# Antibody Fv variants against a Leotiomyceta LYR family protein

The target is the NADH-ubiquinone oxidoreductase complex 1/LYR family protein from Leotiomyceta.

Target sequence: MTTPQLRHQVIQIYKELLFLGREYPLGYQFFRERLHRAFASQAHVTDEAKIVDGIRRAEYVKKEIEAL

Starting Fv, numbered sequentially along each chain: VH: EVQLLESGGGLVQPGGSLRLSCAASGFTFSDYDMSWVRQAPGKGLEWVSSISDGGQSSPYADSVKGRFTISRDNSKNTLYLQMNSLRAEDTAVYYCAREKLDEGLLGWYMDVWGQGTTVTVSS VL: QAVLTQPASLSASPGASASLTCTLRSGISVGYYAIYWYQQKPGSPPQYLLRYFSDSNKQQGSGVPSRFSGSKDASANAGILLISGLQSEDEADYYCMINLISEDVFGGGTKLTVL

Modelled complex:
């Protein structure tokens, strides 16, 4: 995958996490604030290995939320 | 230099209340999430609660939920922990900690710790 | 079942290496979590040491000597703190931590003795 393709994946997974986080009102605010700051920081990350790790972590967090 | 200084610990009977304070200096307090972590005598670390930088959200450990309230006053650079309905199992050193985000990994950690304040709940 | 399990104690000789394990509960895969490590000396608060996610994604805490490093053993479902060139000042309690969605979880800690 190229860096633009990875950036698109980051955007998509963060949008999915924001949507899923709406089911947990108290945890949602805390989670959303951290997720928003994490998303903003991804605009400055160019190391593809770190981007891939971030996607891997985020996909697992998505599964954690879905299992609740 | 970044400093966190806890106060308000003491001896209290079961069912009693205490309010802990943590005075922050050397950094822009309102830019950071904060947490309380406790350690019972001879035991390990237990996360108690965290609070967002604006004070708008605060998760709690199940063991303290409904009894403890974390809060902050950004104008006074102070973090608080109101502890009600205290039990013997709440006996511990209570640490104030500054949280730092590990954004790319959707994580966070405590990068600065206070010296702790001791709470003893005697039967 | 504890979320994170650490051996209660470990001994090693000066100049040797110590390998401190932090095992995640079944159902939580170490490959998807950053493992955060803290050192606590007697009478002192904990201090942040380092975090390990992968070889390409790790972080040393400020002022932490390079002889401290992290890794993972996927087959054991464990994070590892490696301390090489052990010094007497490394005698301390060591805690691992992970973030779950609504809480932080610490391991029970390992007391490292340098003999």
């Amino acid at each position: 995958m190229t860096t633009p393709q990875l950036r698109h994946q980051v955007i998509q997974i963060y949008k999915e996490l924001l949507f899923l986080g709406r089911e947990y009102p108290l945890g949602y605010q805390f989670f959303r604030e951290r997720l928003h700051r994490a998303f903003a920081s991804q605009a400055h990350v160019t190391d593809e290995a770190k981007i891939v790790d971030g996607i891997r972590r985020a996909e697992y967090v998505k599964k954690e939320i879905e299992a609740l | 230099e970044v400093q966190l200084l806890e106060s308000g610990g003491g001896l209290v009977q079961p069912g009693g209340s205490l309010r802990l304070s943590c005075a922050a200096s050397g950094f822009t307090f309102s830019d950071y999430d904060m947490s309380w972590v406790r350690q019972a005598p001879g035991k390990g670390l237990e996360w108690v609660s965290s609070i967002s930088d604006g004070g708008q959200s605060s998760p709690y450990a199940d063991s303290v939920k409904g009894r403890f309230t974390i809060s902050r006053d950004n104008s006074k650079n102070t973090l608080y922990l109101q502890m009600n309905s205290l039990r013997a199992e709440d006996t511990a050193v209570y640490y104030c900690a500054r949280e730092k985000l590990d954004e790319g990994l959707l994580g966070w950690y405590m990068d600065v710790w206070g010296q702790g304040t001791t709470v003893t709940v005697s039967s | 079942q504890a979320v994170l399990t650490q051996p209660a104690s470990l001994s090693a000789s000066p100049g040797a290496s110590a390998s401190l394990t932090c095992t995640l509960r079944s159902g939580i895969s170490v490959g998807y979590y950053a493992i955060y490590w803290y050192q606590q000396k007697p009478g002192s608060p904990p201090q942040y040491l380092l975090r390990y996610f992968s070889d390409s994604n790790k972080q040393q805490g400020s002022g932490v000597p390079s002889r401290f490093s992290g890794s993972k053993d996927a087959s054991a479902n464990a994070g590892i703190l490696l301390i090489s060139g052990l010094q007497s000042e490394d005698e301390a309690d060591y805690y691992c931590m992970i973030n779950l969605i609504s809480e932080d979880v610490f391991g029970g800690g390992t007391k490292l003795t340098v003999l």

All structures and outcomes described here are predictions from modelling, and none has been checked by experiment.

## Heavy D33Q

Heavy D33Q, in CDR-H1, is expected to reduce affinity relative to the starting design, which remains the reference. The aspartate forms salt bridges with R34 and R37 on a target helix. Glutamine can hydrogen-bond but has no charge to pair with these arginines, a likely reason for the loss, although the candidate cannot be placed reliably on the target.

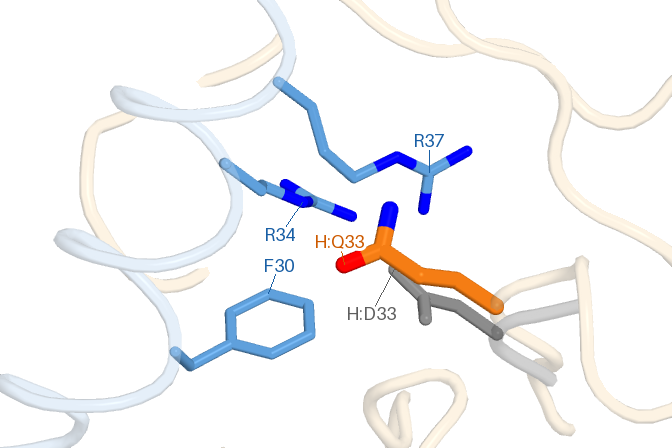
Heavy D33Q is shown with target F30, R34 and R37, with the old side chain gray, the new one orange and target residues blue. In every panel, a dashed line is a polar contact in that particular model; only those that persist from model to model count as bonds in the text.

## Light Y32N + light N57D

Predicted affinity falls with light Y32N + light N57D, and both changes are dropped. In the reference, light Y32 (CDR-L1) rests against target R56 and Y60 and makes a backbone hydrogen bond to target R57, while light N57 (CDR-L2) lies against target K50. The candidate's binding geometry is uncertain, and neither change can be blamed individually.

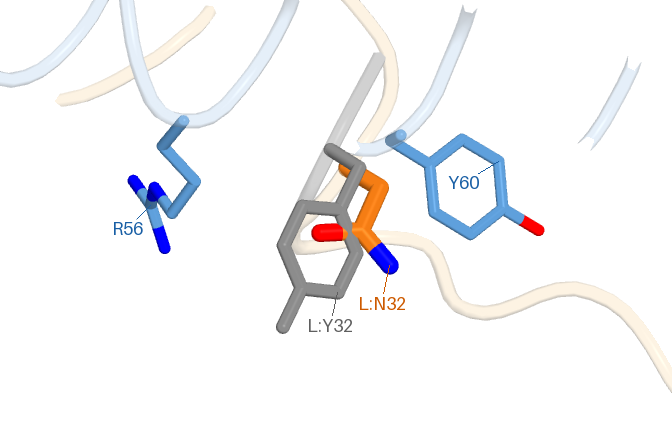
Light Y32N appears beside target R56 and Y60.

## Heavy P59Y + light Y32R

The candidate carrying heavy P59Y + light Y32R is expected to be a weaker binder and is set aside. Heavy P59, in CDR-H2, sits against target F30. Tyrosine may crowd that spot, or arginine at light 32 may be repelled by target R56 and R57. Without a dependable model of the complex, both explanations stay tentative.

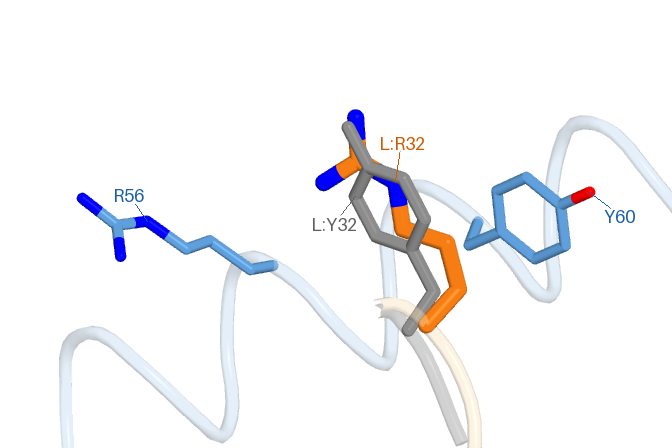
Light Y32R is drawn with target R56 and Y60.

## Heavy L101F

Heavy L101F leaves predicted affinity about the same and is not adopted. This CDR-H3 leucine contacts target R34 and R37, and phenylalanine keeps only the R37 contact. Elsewhere, light S29 settles against target Y60. A larger hydrophobic side chain seems to offer no advantage beside these arginines.

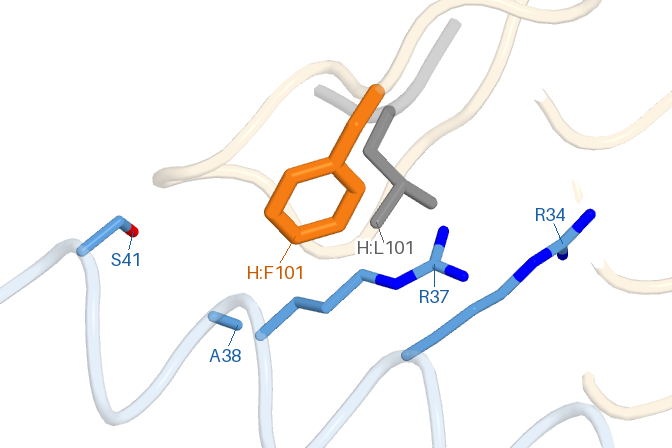
Heavy L101F is shown near target R34, R37, A38 and S41.

## Heavy Q56I + light I101G

Heavy Q56I + light I101G is computed to be strongly unfavorable, so the reference stands. Heavy Q56 (CDR-H2) lies along target E33 and hydrogen-bonds to it, while light I101 (CDR-L3) nestles against target F31, E64 and I65. An isoleucine side chain cannot form that bond, and glycine offers nothing to pack. Either loss could matter, but no trustworthy binding mode emerges.

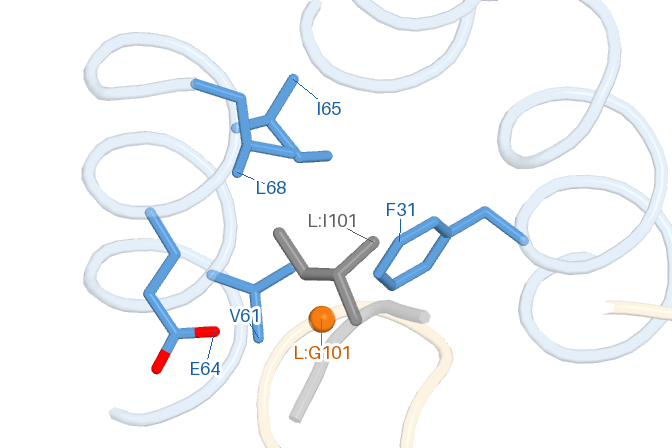
Light I101G appears with target F31, V61, E64, I65 and L68.

## Heavy L101N

With heavy L101N, predicted affinity rises, and this candidate becomes the reference. Leucine leans on target R34 and R37, whereas asparagine only grazes R37, so the contacts do not explain the gain. Considering the neutral result for phenylalanine too, a small polar residue may suit these charged surroundings better than a hydrophobic one.

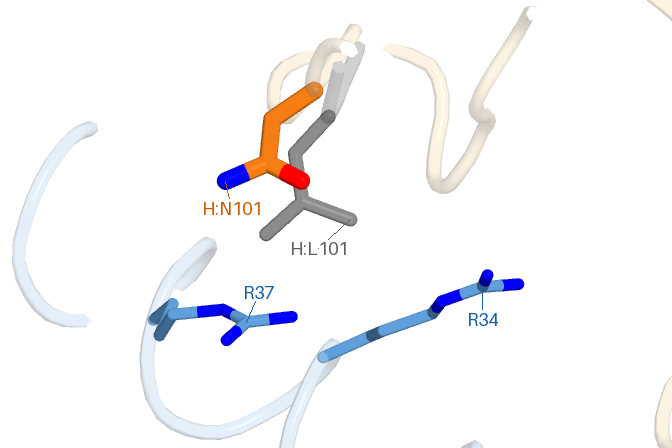
Heavy L101N is drawn beside target R34 and R37.

## Light F53Y

Light F53Y is expected to reduce affinity and is not kept. The CDR-L2 phenylalanine lies against target D53 and R57, but tyrosine retains only D53. Light I101 also loses a contact with target Y28. The added hydroxyl may be hard to accommodate without moving the ring away from the arginine.

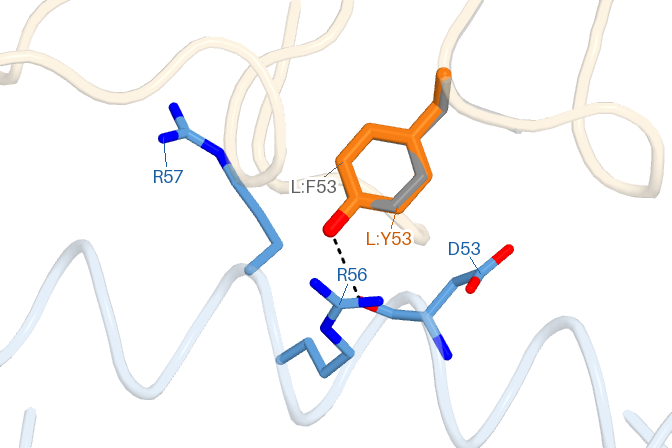
Light F53Y is shown with target D53, R56 and R57.

## Heavy D33R + heavy D53S

Predicted affinity falls sharply for heavy D33R + heavy D53S, and the pair is discarded. In the reference, heavy D33 touches target F30 and pairs with target R34 and R37, while heavy D53 (CDR-H2) also forms a salt bridge to R37. The candidate's placement is unresolved, but removing both acids and adding a positive charge probably turns attraction into repulsion.

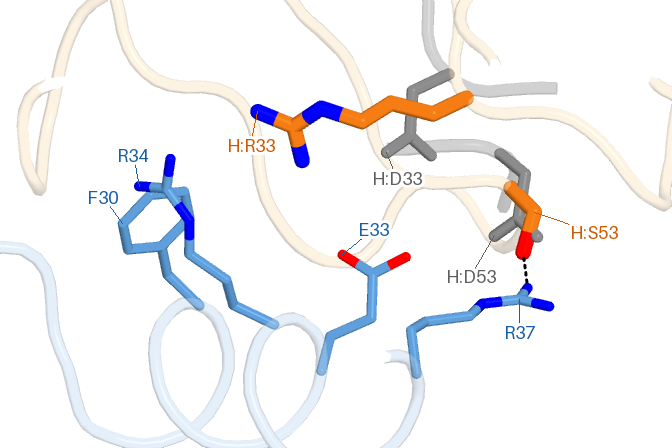
Heavy D33R + heavy D53S is drawn with target F30, E33, R34 and R37.

## Heavy G104Q + heavy W108F

The CDR-H3 pair heavy G104Q + heavy W108F is computed to be unfavorable and is left out. Glycine only brushes target Q42 and G54, whereas glutamine reaches target loop residue V45. Tryptophan spans target F31 and R34, but phenylalanine meets only R34. The smaller ring or the loss of glycine's flexibility may outweigh the new contact.

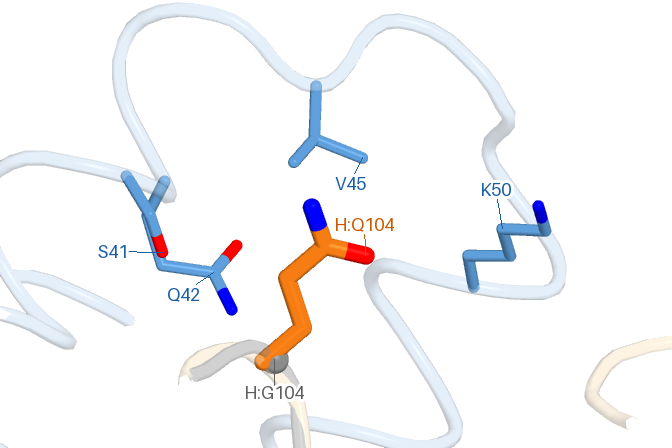
Heavy G104Q appears near target S41, Q42, V45 and K50.

## Heavy S57D + heavy E103N

Heavy S57D + heavy E103N is computed to be roughly neutral, leaving the reference in place. Heavy S57 (CDR-H2) contacts target Q29 and F30 and hydrogen-bonds to E33, while aspartate instead meets target G27. At heavy 103 (CDR-H3), asparagine adds target R37 to the existing A38 and S41 contacts. Elsewhere, heavy Q56 reaches target Q29, but heavy D53 nears the like-charged target E33, and heavy W108 and light I101 lose some packing. Gains and losses may cancel.

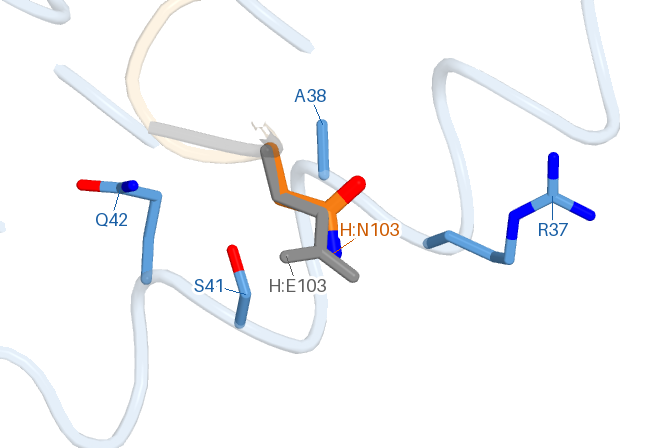
Heavy E103N is shown beside target R37, A38, S41 and Q42.

## Heavy P59L + light S102L

Heavy P59L + light S102L is expected to enhance affinity, and both changes join heavy L101N in the reference. Heavy L59 keeps proline's contact with target F30 and extends to target loop residue G27. Light L102 (CDR-L3) also presses against G27, which serine scarcely reaches, and heavy Q56 gains a hydrogen bond to target E33. Fuller nonpolar coverage of this patch plausibly helps, though neither leucine is tested alone.

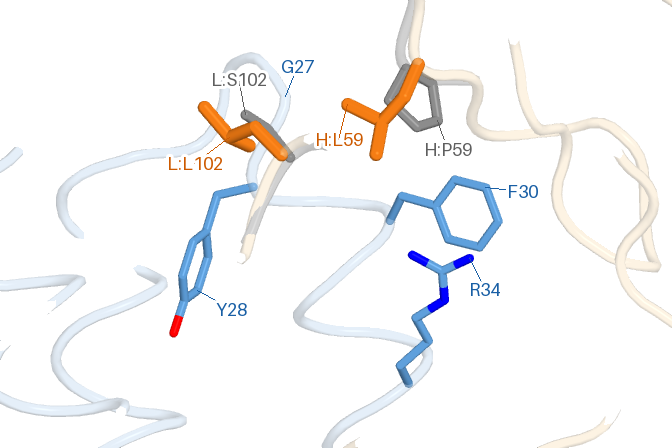
Heavy P59L + light S102L appears with target G27, Y28, F30 and R34.

## Heavy S52I + light Y32N

The candidate with heavy S52I + light Y32N is expected to be a stronger binder and takes over as the reference. At heavy 52 (CDR-H2), isoleucine keeps the target F30 contact and exchanges serine's hydrogen bond to target E33 for packing. Light N32 hydrogen-bonds to target R56, where tyrosine only rested against it, and preserves the interactions with target R57 and Y60.

Surrounding contacts shift too: heavy N101 now bonds to target S41 and heavy W108 reaches target A38, while heavy L106 leaves target L35. Light Y32N also belongs to an unfavorable pair, with light N57D, so its own contribution remains open.

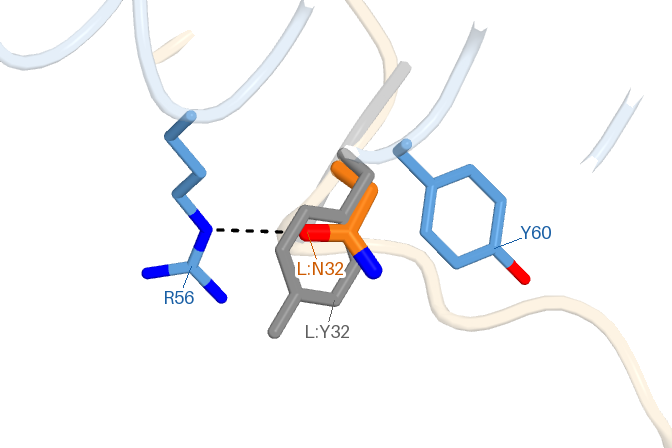
Light Y32N is drawn next to target R56 and Y60.

## Heavy I52S + heavy L59P

The double reversion heavy I52S + heavy L59P is expected to reduce affinity greatly and is rejected. Serine and proline both still touch target F30, and serine regains its hydrogen bond to target E33. However, heavy Q56 loses its bond to E33, and light I101 its backbone bond to target E64. The larger aliphatic residues may seat the whole interface better.

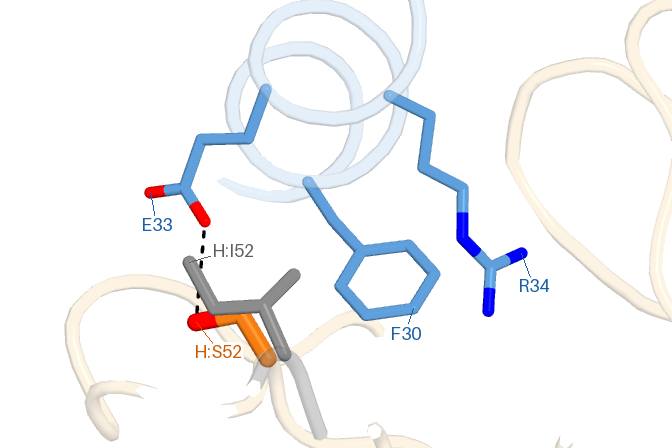
Heavy I52S is shown with target F30, E33 and R34.

## Heavy I52S + light L100N

With heavy I52S + light L100N, predicted affinity falls, and the reference is retained. Light 100 (CDR-L3) has only marginal contact with target E64 as either residue. Serine again bonds to target E33, but heavy D33 loses its salt bridge to target R34, heavy N101 its bond to target S41, and heavy W108 its contact with target A38. The shared reversion in this candidate and the previous one suggests, without proving, that isoleucine is preferred.

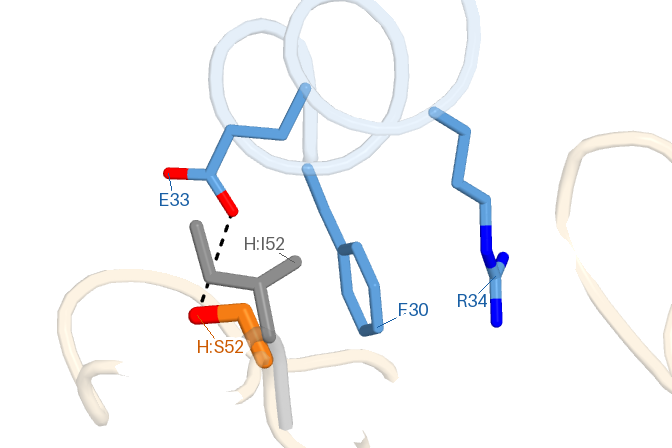
Heavy I52S appears beside target F30, E33 and R34.

## Heavy E99R + light Y33P

Heavy E99R + light Y33P is computed to be highly unfavorable, and neither change is kept. Heavy E99 (CDR-H3) forms a salt bridge with target R34, whereas arginine finds no stable partner. Light Y33 (CDR-L1) lies against target R57 and Y60, but proline merely skims R57. Heavy L106 also loses target Y14, and heavy Q56 and N101 lose hydrogen bonds. Charge reversal and the missing aromatic ring may both contribute.

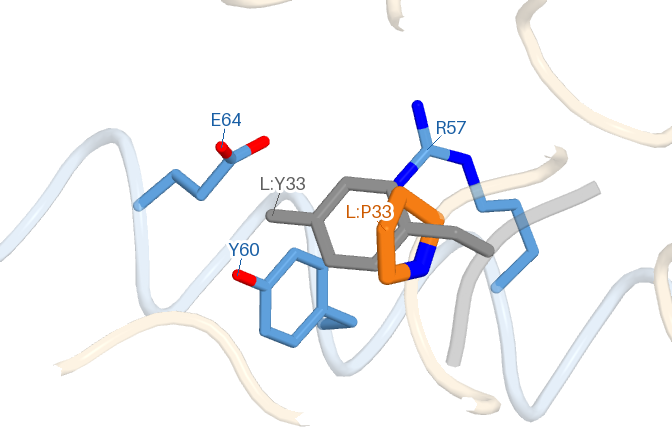
Light Y33P is drawn with target R57, Y60 and E64.

## Heavy W108M + light I28V

The heavy W108M + light I28V candidate is expected to be a much weaker binder and is dropped. Tryptophan covers target R34 and A38, methionine only R34, and the bond from heavy N101 to target S41 disappears. Light 28 (CDR-L1) hardly meets target Y60 either way. Losing the broad indole ring is the likelier cause, consistent with the candidate containing heavy W108F, although neither isolates this position.

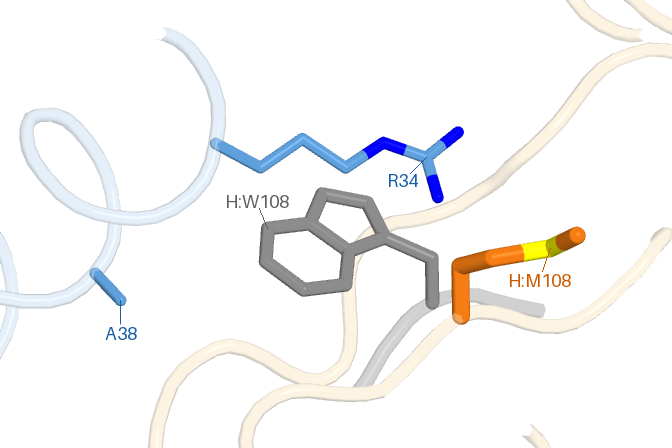
Heavy W108M is shown against target R34 and A38.

## Light S29D

Predicted affinity is essentially unchanged by light S29D, so the reference keeps serine. The backbone hydrogen bond from this CDR-L1 position to target Y60 gives way to a glancing contact, while heavy D33 and I52 gain packing against target R34. The bond may be dispensable, or those gains may offset it.

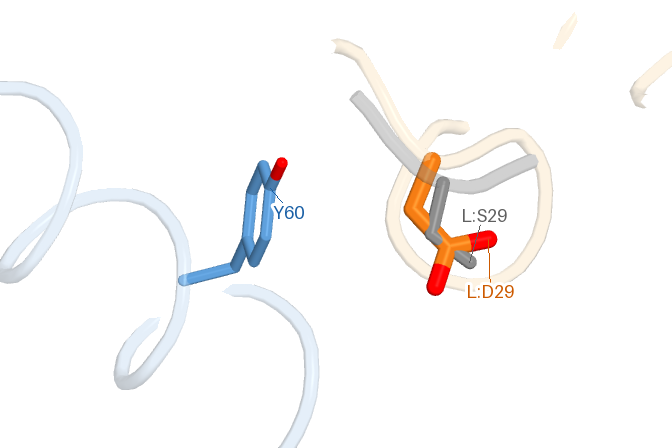
Light S29D appears next to target Y60.

## Heavy L106K + heavy W108E

Heavy L106K + heavy W108E is expected to reduce affinity severely and is not carried forward. Heavy L106 (CDR-H3) sits among target Y14, A58 and V61, and heavy W108 covers target R34 and A38. No reliable complex is obtained, but burying lysine in a hydrophobic site is probably costly, and glutamate is unlikely to replace tryptophan's packing, even beside an arginine.

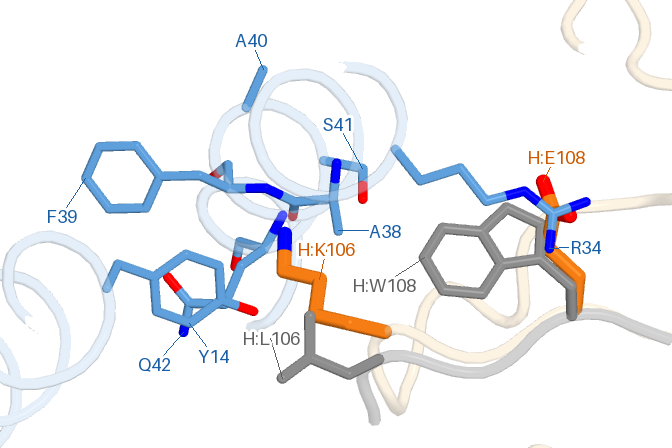
Heavy L106K + heavy W108E is overlaid on the reference pose, with target Y14, R34 and A38 through Q42.

## The final design and what the target favors

The best design carries heavy S52I + heavy P59L + heavy L101N + light Y32N + light S102L. It is expected to be a far stronger binder than the start, and its interface is modelled with confidence.

Final Fv: VH: EVQLLESGGGLVQPGGSLRLSCAASGFTFSDYDMSWVRQAPGKGLEWVSSIIDGGQSSLYADSVKGRFTISRDNSKNTLYLQMNSLRAEDTAVYYCAREKNDEGLLGWYMDVWGQGTTVTVSS VL: QAVLTQPASLSASPGASASLTCTLRSGISVGNYAIYWYQQKPGSPPQYLLRYFSDSNKQQGSGVPSRFSGSKDASANAGILLISGLQSEDEADYYCMINLILEDVFGGGTKLTVL

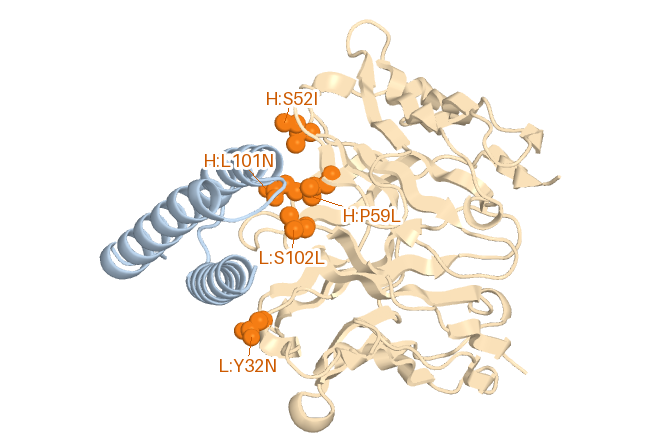
The whole final complex shows the target in pale blue and the binder in pale orange, with side chains that differ from the start as orange spheres.

The predictions favor acidic residues at heavy 33, 53 and 99, facing target R34 and R37. They also favor aliphatic side chains at heavy 52 and 59 around target F30, leucine at heavy 106 against target Y14, A58 and V61, and tryptophan at heavy 108. Heavy 101 does best as asparagine, which bonds to target S41 in the final model.

In the light chain, the favored design places Y33 and F53 against target R57 and uses N32 to hydrogen-bond to target R56. Light I101 packs against target F31, I65 and L68, and light L102 now also meets L68.

The predictions argue against neutralizing or reversing the acidic cluster, charging heavy 106 and 108, shrinking heavy W108 or light I101, putting proline at light 33, and adding a hydroxyl to light F53. Many of these preferences rest on paired changes, and those at heavy 33, heavy 101 and light 53 have the most direct support.